# Interface mutations in a minibinder against a MarR family regulator

The target was a DNA-binding transcriptional regulator of the MarR family.

Target sequence: MKRASATSKDLDRVVGECIAVRVRLINRVITGLYDEALRPHGLRVSQGNILVAVAHRGEARPAEVCRLLRIEKSTLSRDVELMKREGWLESEPPSGGRNQTIRVTPEGMKLLRKAQPAWEEAQAEAKRLIGETGVTALSQIAARLGLGRLAD

Starting binder sequence: DEKEKLLDRIIDLFFRVKGKFNLDQKIYPYFFALMQAVNRNDDDSIEELKERVISELEEAKSKHGDGAEEAVEEIIKLIRKL

Predicted structure:
């Protein structure tokens, strides 16, 4: 069988040169650091991001959270249902739906406060792994892309 | 720890007051920031944020009269201890 050598080399070039692939792989490595640090709290970084976004606003509609975090509605819906089960979020109406309002609970707020040191430890490790130059470059790229802060 | 119990009590009362007074949504970033500042022992930020949160709570109290005044007074007393 002839492996199309051009096809294999094309794939290597795409992985080596493709910015989207690099960003995706970097994201997996970095979010893994946060997930591991947050694991004792039963919290994934994606859930923490949702908690912060909602807590900072007091309440939010699903569309607002999706815009802020740049995530799909189906992804948000799954995470919100899990977090409601944990007691960290609630919604009105309680059944949810596309017109629901998502609110942080007292337990969700307490979780965010208690998990803060683990989050900061993951942040420090991520900075060490990326390096000072890498952190600076990331910040400059975010600014050029007009990326807002989670709380803004 | 005594600080942890104080913070948990403040959070519980905040959500009780929120449910009764339909607080202005702008209080939430200040309250969230205050909790984070206390967690970090950032004294300058704590003092500034305490005043902003207390101001919003006092405004809510004046709008609703005596009916739910006790819970708002209690949370303000606890926040002043921060």
């Amino acid at each position: 069988m002839k492996r199309a050598s051009a096809t294999s080399k094309d794939l290597d070039r795409v992985v080596g040169e493709c910015i989207a692939v690099r960003v995706r792989l970097i994201n997996r490595v970095i979010t893994g650091l946060y997930d591991e640090a947050l694991r004792p709290h039963g919290l994934r970084v994606s859930q923490g991001n949702i908690l912060v976004a909602v807590a900072h606003r007091g309440e939010a509609r699903p569309a607002e959270v999706c815009r802020l975090l740049r995530i799909e509605k189906s992804t948000l819906s799954r995470d919100v249902e899990l977090m409601k089960r944990e007691g960290w979020l609630e919604s009105e109406p309680p059944s949810g739906g596309r017109n629901q309002t998502i609110r942080v609970t007292p337990e969700g707020m307490k979780l965010l406060r208690k998990a803060q040191p683990a989050w900061e430890e993951a942040q420090a490790e991520a900075k060490r792994l990326i390096g000072e130059t890498g952190v600076t470059a990331l910040s400059q790229i975010a600014a050029r892309l007009g990326l807002g802060r989670l709380a803004d | 720890d005594e600080k942890e119990k104080l913070l948990d009590r403040i959070i519980d009362l905040f959500f009780r007051v929120k449910g009764k007074f339909n607080l202005d949504q702008k209080i939430y970033p200040y309250f969230f920031a205050l909790m984070q500042a206390v967690n970090r022992n950032d004294d300058d930020s704590i003092e500034e944020l305490k005043e902003r949160v207390i101001s919003e709570l006092e405004e809510a109290k004046s709008k609703h009269g005596d009916g739910a005044e006790e819970a708002v007074e209690e949370i303000i007393k606890l926040i002043r201890k921060l």

All structures here were predicted, and every binding outcome was computed from them rather than measured.

## Helix 1 and the contacts around target H56

Round 1 changed the binder from E to G at position 4, D to Q at position 8 and F to H at position 15. Predicted binding strength was far lower than for the starting design. On helix 1, E4 and D8 had formed salt bridges with target R113, while F15 had covered target V104, T105, P106 and M109. The variant could not be placed reliably on the target. Losing both acids may have mattered, but no mutation was tested alone.

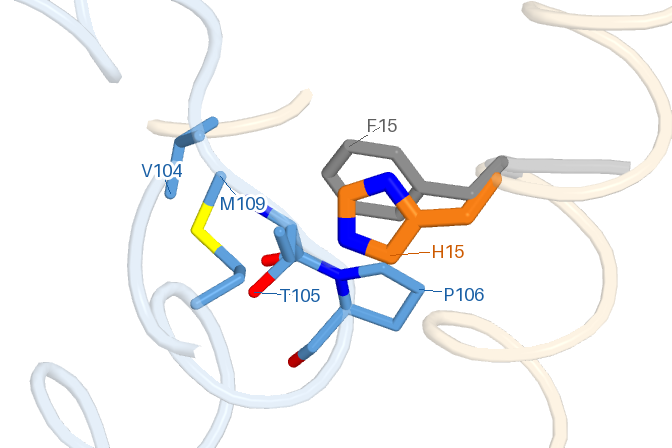
F to H at position 15, overlaid on the earlier pose beside target V104, T105, P106 and M109, with the old side chain gray, the new one orange and target residues blue. Dashes in these pictures mark polar contacts in a single prediction; only those that persist from model to model count as bonds in the text.

Round 2 introduced Y to N at position 28 and P to H at position 29, on helix 2. According to the prediction, the binder held the target about as well as before. N28 kept the tyrosine's contact with target G58 but not R57, while H29 added a hydrogen bond to the existing packing against target H56. Loss and gain may have offset each other, and the starting sequence remained the working design.

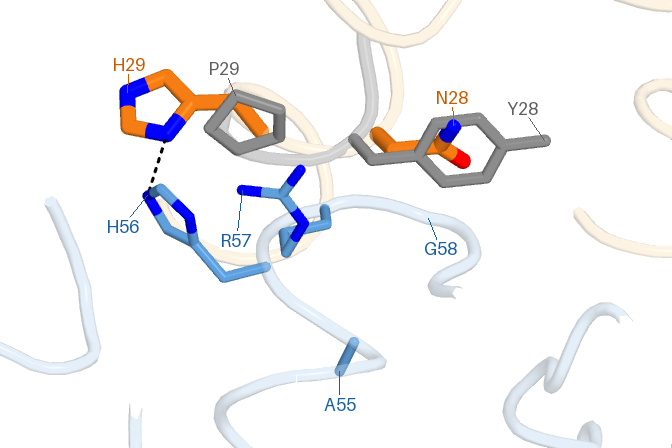
Y to N at position 28 and P to H at position 29, with target A55, H56, R57 and G58.

Round 3 combined Y to S at position 28, P to E at position 29 and Q to S at position 36. Modelled with the target, this variant appeared a much weaker binder. The original residues had rested against target R57 and G58, H56, and Q116, respectively. No dependable arrangement emerged, possibly because two short serines left too little surface for helix 2 to pack with.

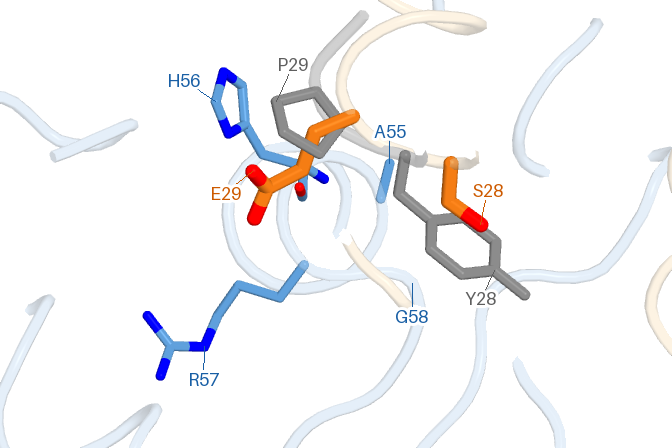
Y to S at position 28 and P to E at position 29, overlaid on the earlier pose beside target A55 through G58.

Round 4 tested Q to Y at position 25. Computed binding strength seemed level with the working design, which was retained. The glutamine had hydrogen-bonded to the backbone of target R57 and E59, whereas the tyrosine only grazed R57. Those bonds therefore appeared dispensable.

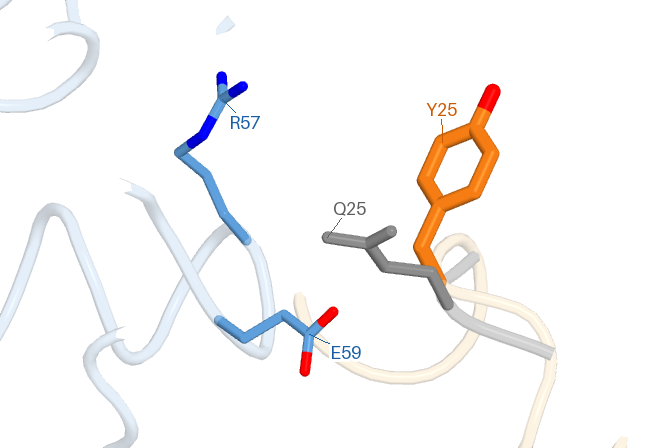
Q to Y at position 25, with target R57 and E59.

## The target surface from R103 to E120

Round 5 made a single mutation, Q to M at position 36. The prediction had the binder holding the target better, and M36 entered the working design. Glutamine had packed against target Q116 alone. Methionine also reached target R113, and a backbone hydrogen bond to Q116 appeared, although binder Q25 lost its bond to target R57. A flexible, nonpolar side chain plausibly suited the aliphatic stems of R113 and Q116.

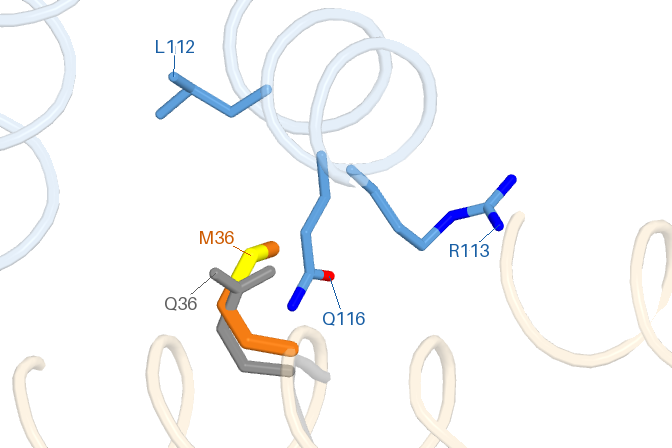
Q to M at position 36, with target L112, R113 and Q116.

Round 6 tested N to Q at position 39. In the modelled complex, the variant was seemingly a far weaker binder. N39 had hydrogen-bonded to the backbone of target R113 and to the side chains of R113 and Q116. Glutamine still lay against both residues but kept only the bond to the R113 side chain. Its extra methylene probably pushed the same amide group out of register.

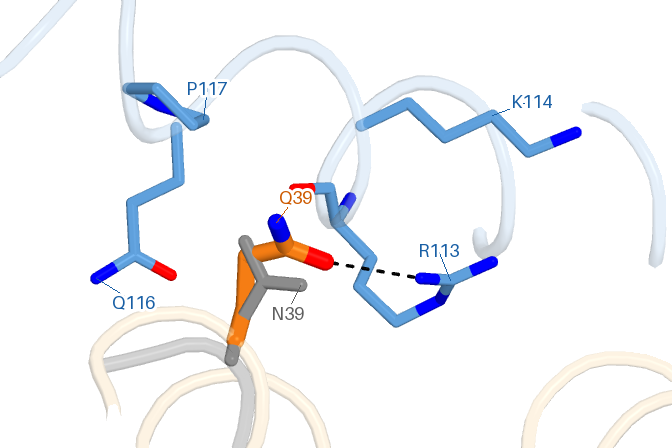
N to Q at position 39, with target R113, K114, Q116 and P117.

Round 7 paired E to D at position 4 with K to R at position 18. Predicted binding was stronger than for the working design, and both were carried forward. D4 preserved the salt bridge to target R113. K18 had sat near the like-charged target R103, whereas R18 packed against it, formed a salt bridge with target E90 and hydrogen-bonded to the backbone of target V104. The broad guanidinium group offered a plausible explanation, although its effect was not isolated.

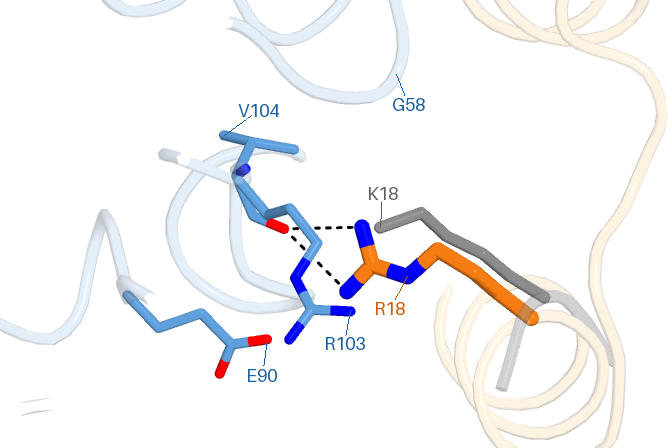
K to R at position 18, with target G58, E90, R103 and V104.

Round 8 introduced I to L at position 11 and R to M at position 40. The pair was predicted to make the binder much worse at holding the target. I11 had nestled against target P106, M109 and K110, while R40 had only brushed target Q116 and E120. The variant's placement was too uncertain to assign contacts, but position 11 had more packing to lose.

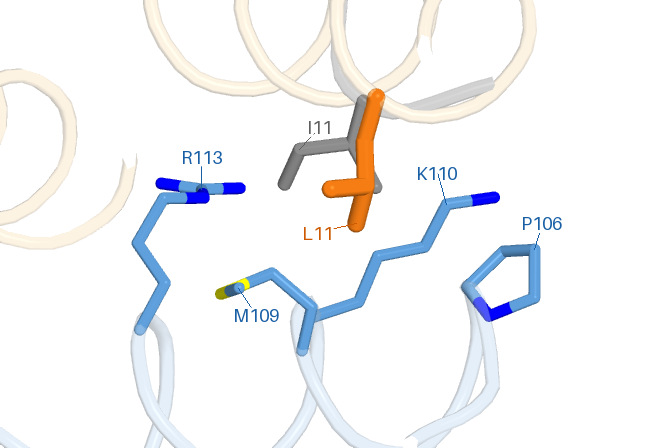
I to L at position 11, overlaid on the earlier pose beside target P106, M109, K110 and R113.

## The face of helix 2

Round 9 combined P to S at position 29, A to G at position 33 and E to K at position 51. Modelled in complex, the variant seemed no different as a binder and was not adopted. S29 stayed against target H56 and gained a hydrogen bond to it, as histidine had, again without evident benefit. Binder positions 33 and 51 made no consistent target contact before or after.

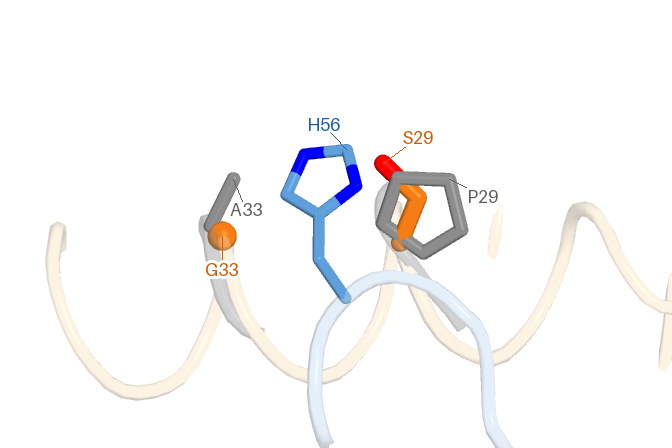
P to S at position 29 and A to G at position 33, with target H56.

Round 10 changed Y to S at position 28, P to Y at position 29 and N to D at position 39. Expected binding strength fell far below that of the working design. No reliable complex showed what became of the packing against target H56, R57 and G58. Aspartate lacks the donor group of asparagine and may have disrupted the bonds to target R113 and Q116, though the other mutations could have contributed.

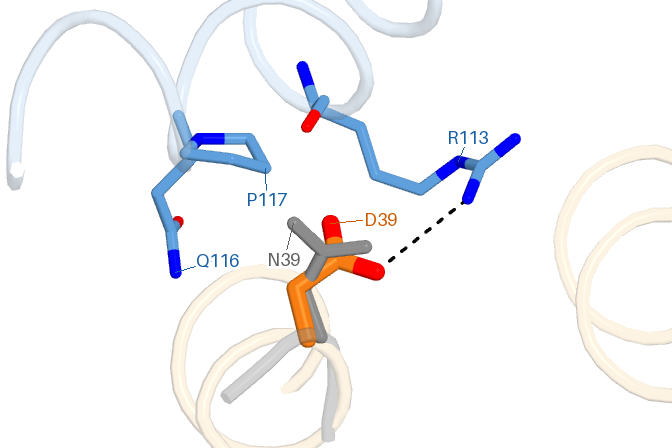
N to D at position 39, with target R113, Q116 and P117.

Round 11 paired Q to E at position 25 with I to A at position 46. By the prediction, the binder was no better or worse at holding the target, and neither mutation was kept. Q25 had by then only skimmed target R57, G58 and E59, and E25 made no lasting contact, consistent with a peripheral role. Position 46, on helix 3, had no steady target partner in either form.

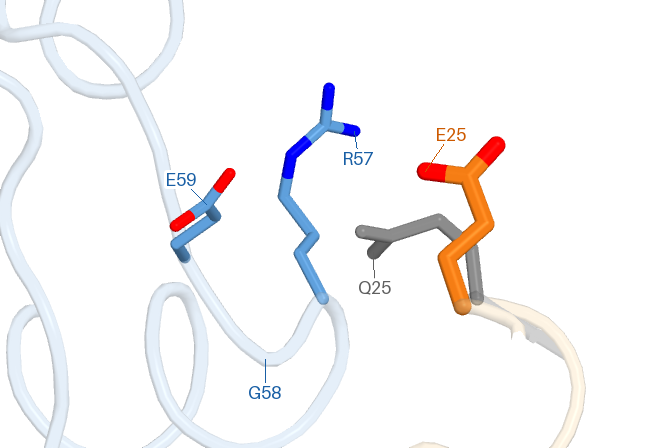
Q to E at position 25, with target R57, G58 and E59.

## The nonpolar patch around target M109

Round 12 introduced D to E at position 4, R to I at position 18 and F to P at position 32. The modelled variant appeared a far weaker binder and could not be positioned with confidence. E4 had previously paired with target R113, making it an unlikely cause. Isoleucine could not reproduce the polar bonds from R18 to target E90 and V104. Proline removed the ring lying on target V52 and M109 and may also have distorted helix 2.

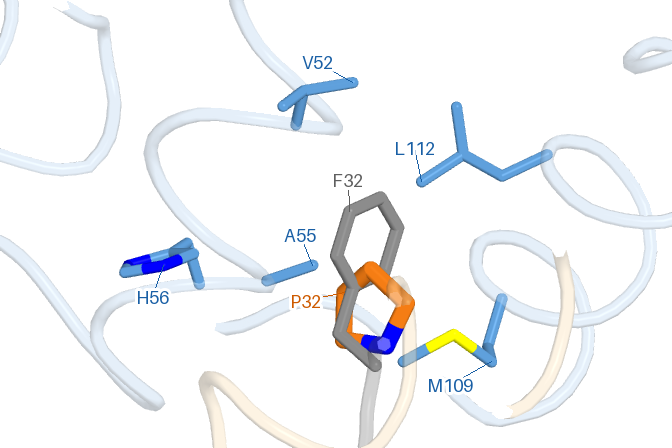
F to P at position 32, overlaid on the earlier pose beside target V52, A55, H56, M109 and L112.

Round 13 combined F to E at position 15, F to L at position 32 and M to L at position 36. Predicted binding strength roughly matched the working design, which stayed unchanged. Of the four target residues under F15, E15 retained only P106, and it lay near the like-charged target E90. L32 packed against target A55, H56 and M109, while L36 kept target Q116 but lost R113. Binder R18 exchanged its bonds to target E90 and V104 for one to the G58 backbone, and binder Q25 regained its bond to target R57. Leucine apparently supplied adequate nonpolar bulk in this combination.

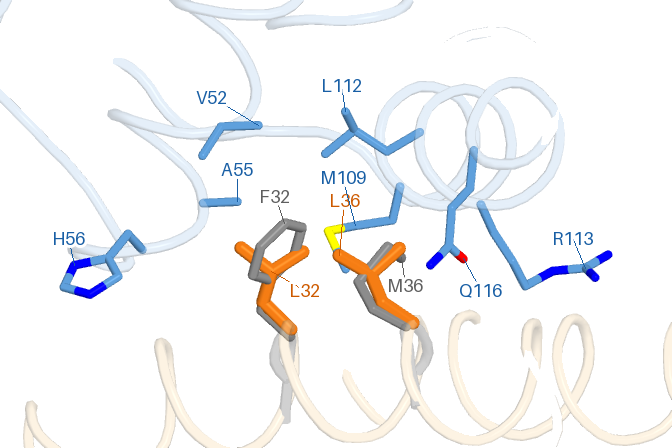
F to L at position 32 and M to L at position 36, with target residues including A55, H56, M109, R113 and Q116.

Round 14 tested I to L at position 11 alone. According to the prediction, it left the binder much worse at holding the target. Leucine kept target M109 but lost P106 and K110. Elsewhere, binder N39 lost a hydrogen bond to target R113, while binder M36 gained contact with target L112. Because leucine and isoleucine are isomers, the site appeared sensitive to where the side chain branched. This mutation could also have accounted for round 8.

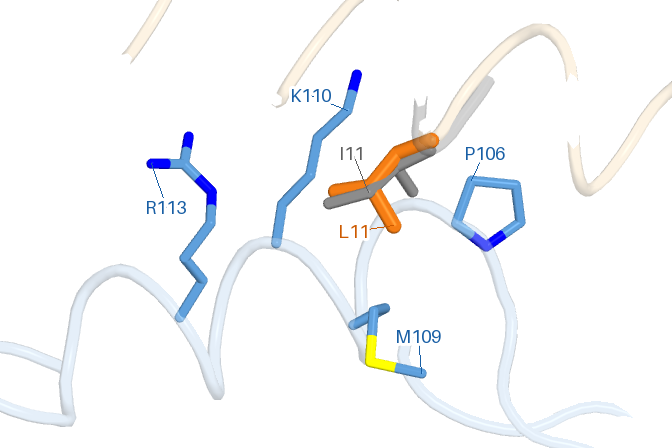
I to L at position 11, with target P106, M109, K110 and R113.

Round 15 changed F to D at position 15, V to A at position 38 and K to L at position 61. Modelled with the target, the variant seemed a stronger binder, and all three were carried forward. D15 kept only target P106 from the phenylalanine's contacts and sat near the like-charged target E90, which lost its salt bridge to binder R18. Positions 38 and 61 had no persistent target contact before or after. On helix 2, Q25 regained its bond to the target R57 backbone, F32 reached target H56 and M36 reached target L112. That helix may have settled more closely, but the contacts did not clearly explain the gain or single out a mutation.

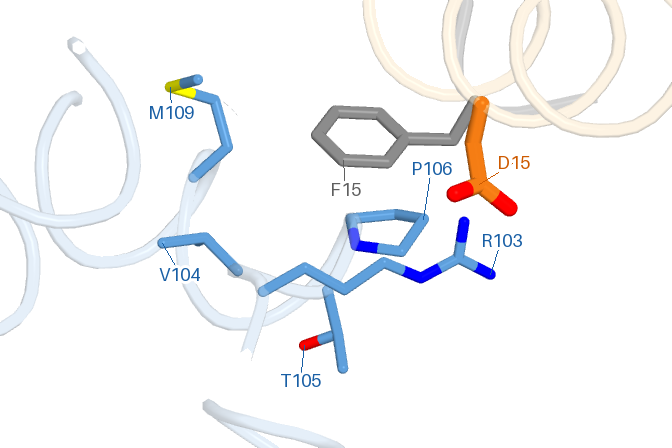
F to D at position 15, with target R103, V104, T105, P106 and M109.

## The two ends of helix 2

Round 16 paired M to H at position 36 with N to E at position 39. Computed binding strength was far lower than for the working design, and no trustworthy arrangement emerged. M36 had lain across target L112, R113 and Q116, where a rigid, polar ring may have fitted poorly. Glutamate both lengthened position 39 and removed its donor group, probably disturbing the hydrogen bonds to target R113 and Q116.

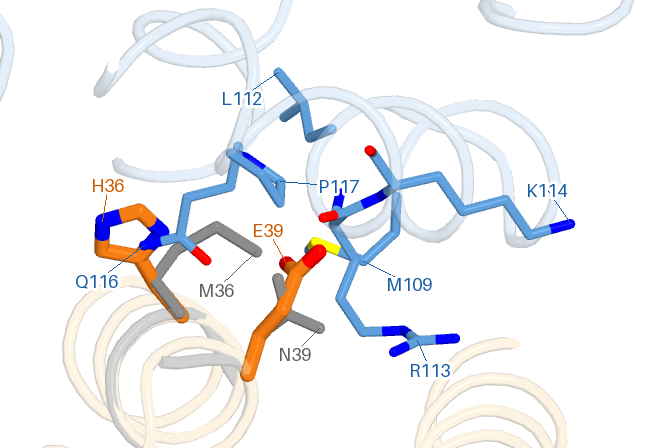
M to H at position 36 and N to E at position 39, overlaid on the earlier pose beside target residues including L112, R113 and Q116.

Round 17 tested Y to R at position 28. The mutation was predicted to loosen the binder's hold greatly. Arginine still packed against target R57 and G58 and added a hydrogen bond to the R57 backbone, while binder M35 reached target M109. However, binder Q25 lost its bond to R57, binder P29 left target H56, and binder D24 approached the like-charged target E59. Since asparagine had been tolerated in round 2, arginine's length or its charge beside R57 seemed a likelier cause than loss of the ring.

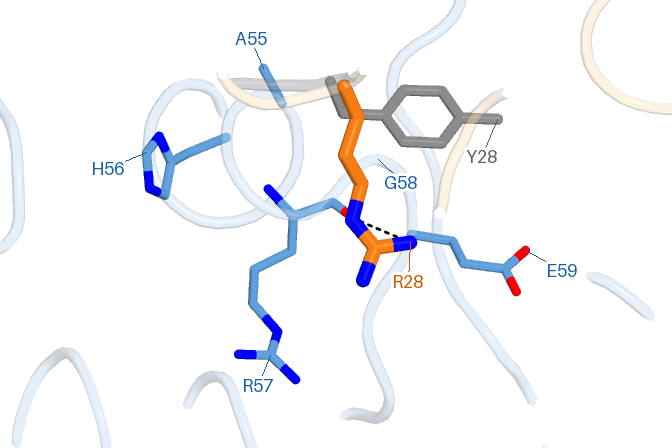
Y to R at position 28, with target A55, H56, R57, G58 and E59.

## The whole interface

The best design came from round 15 and was predicted to bind far better than the start. It carried M36 from round 5, D4 and R18 from round 7, and D15, A38 and L61 from round 15.

Final binder sequence: DEKDKLLDRIIDLFDRVRGKFNLDQKIYPYFFALMMAANRNDDDSIEELKERVISELEEALSKHGDGAEEAVEEIIKLIRKL

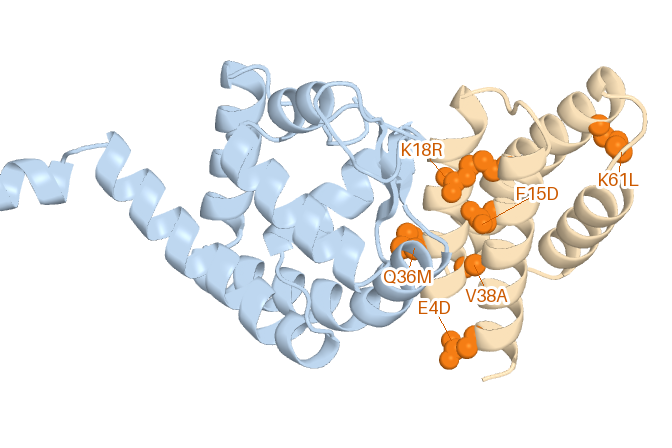
The final complex, with the target pale blue, the binder pale orange and side chains that differ from the start as orange spheres.

On helix 1, the predictions favored isoleucine at position 11 against target P106, M109 and K110. Around it, acids at positions 4 and 8 paired with target R113, and another at 12 with target K110, although none was tested alone. Arginine at 18 and aspartate at 15 were each favored as part of a combination, and position 15 did not need an aromatic ring.

On helix 2, they favored a sizeable nonpolar residue at 32 near target M109, methionine at 36 across target L112, R113 and Q116, and asparagine at 39 to hydrogen-bond with R113 and Q116. Positions 25 and 29 were more permissive. The clearest choices to avoid were leucine at 11, arginine at 28 and glutamine at 39, each of which sharply weakened predicted binding alone. Acids at 39, proline at 32, serine at 28, serine or histidine at 36, and removal of the acids at 4 and 8 were also suspect, though seen only alongside other mutations.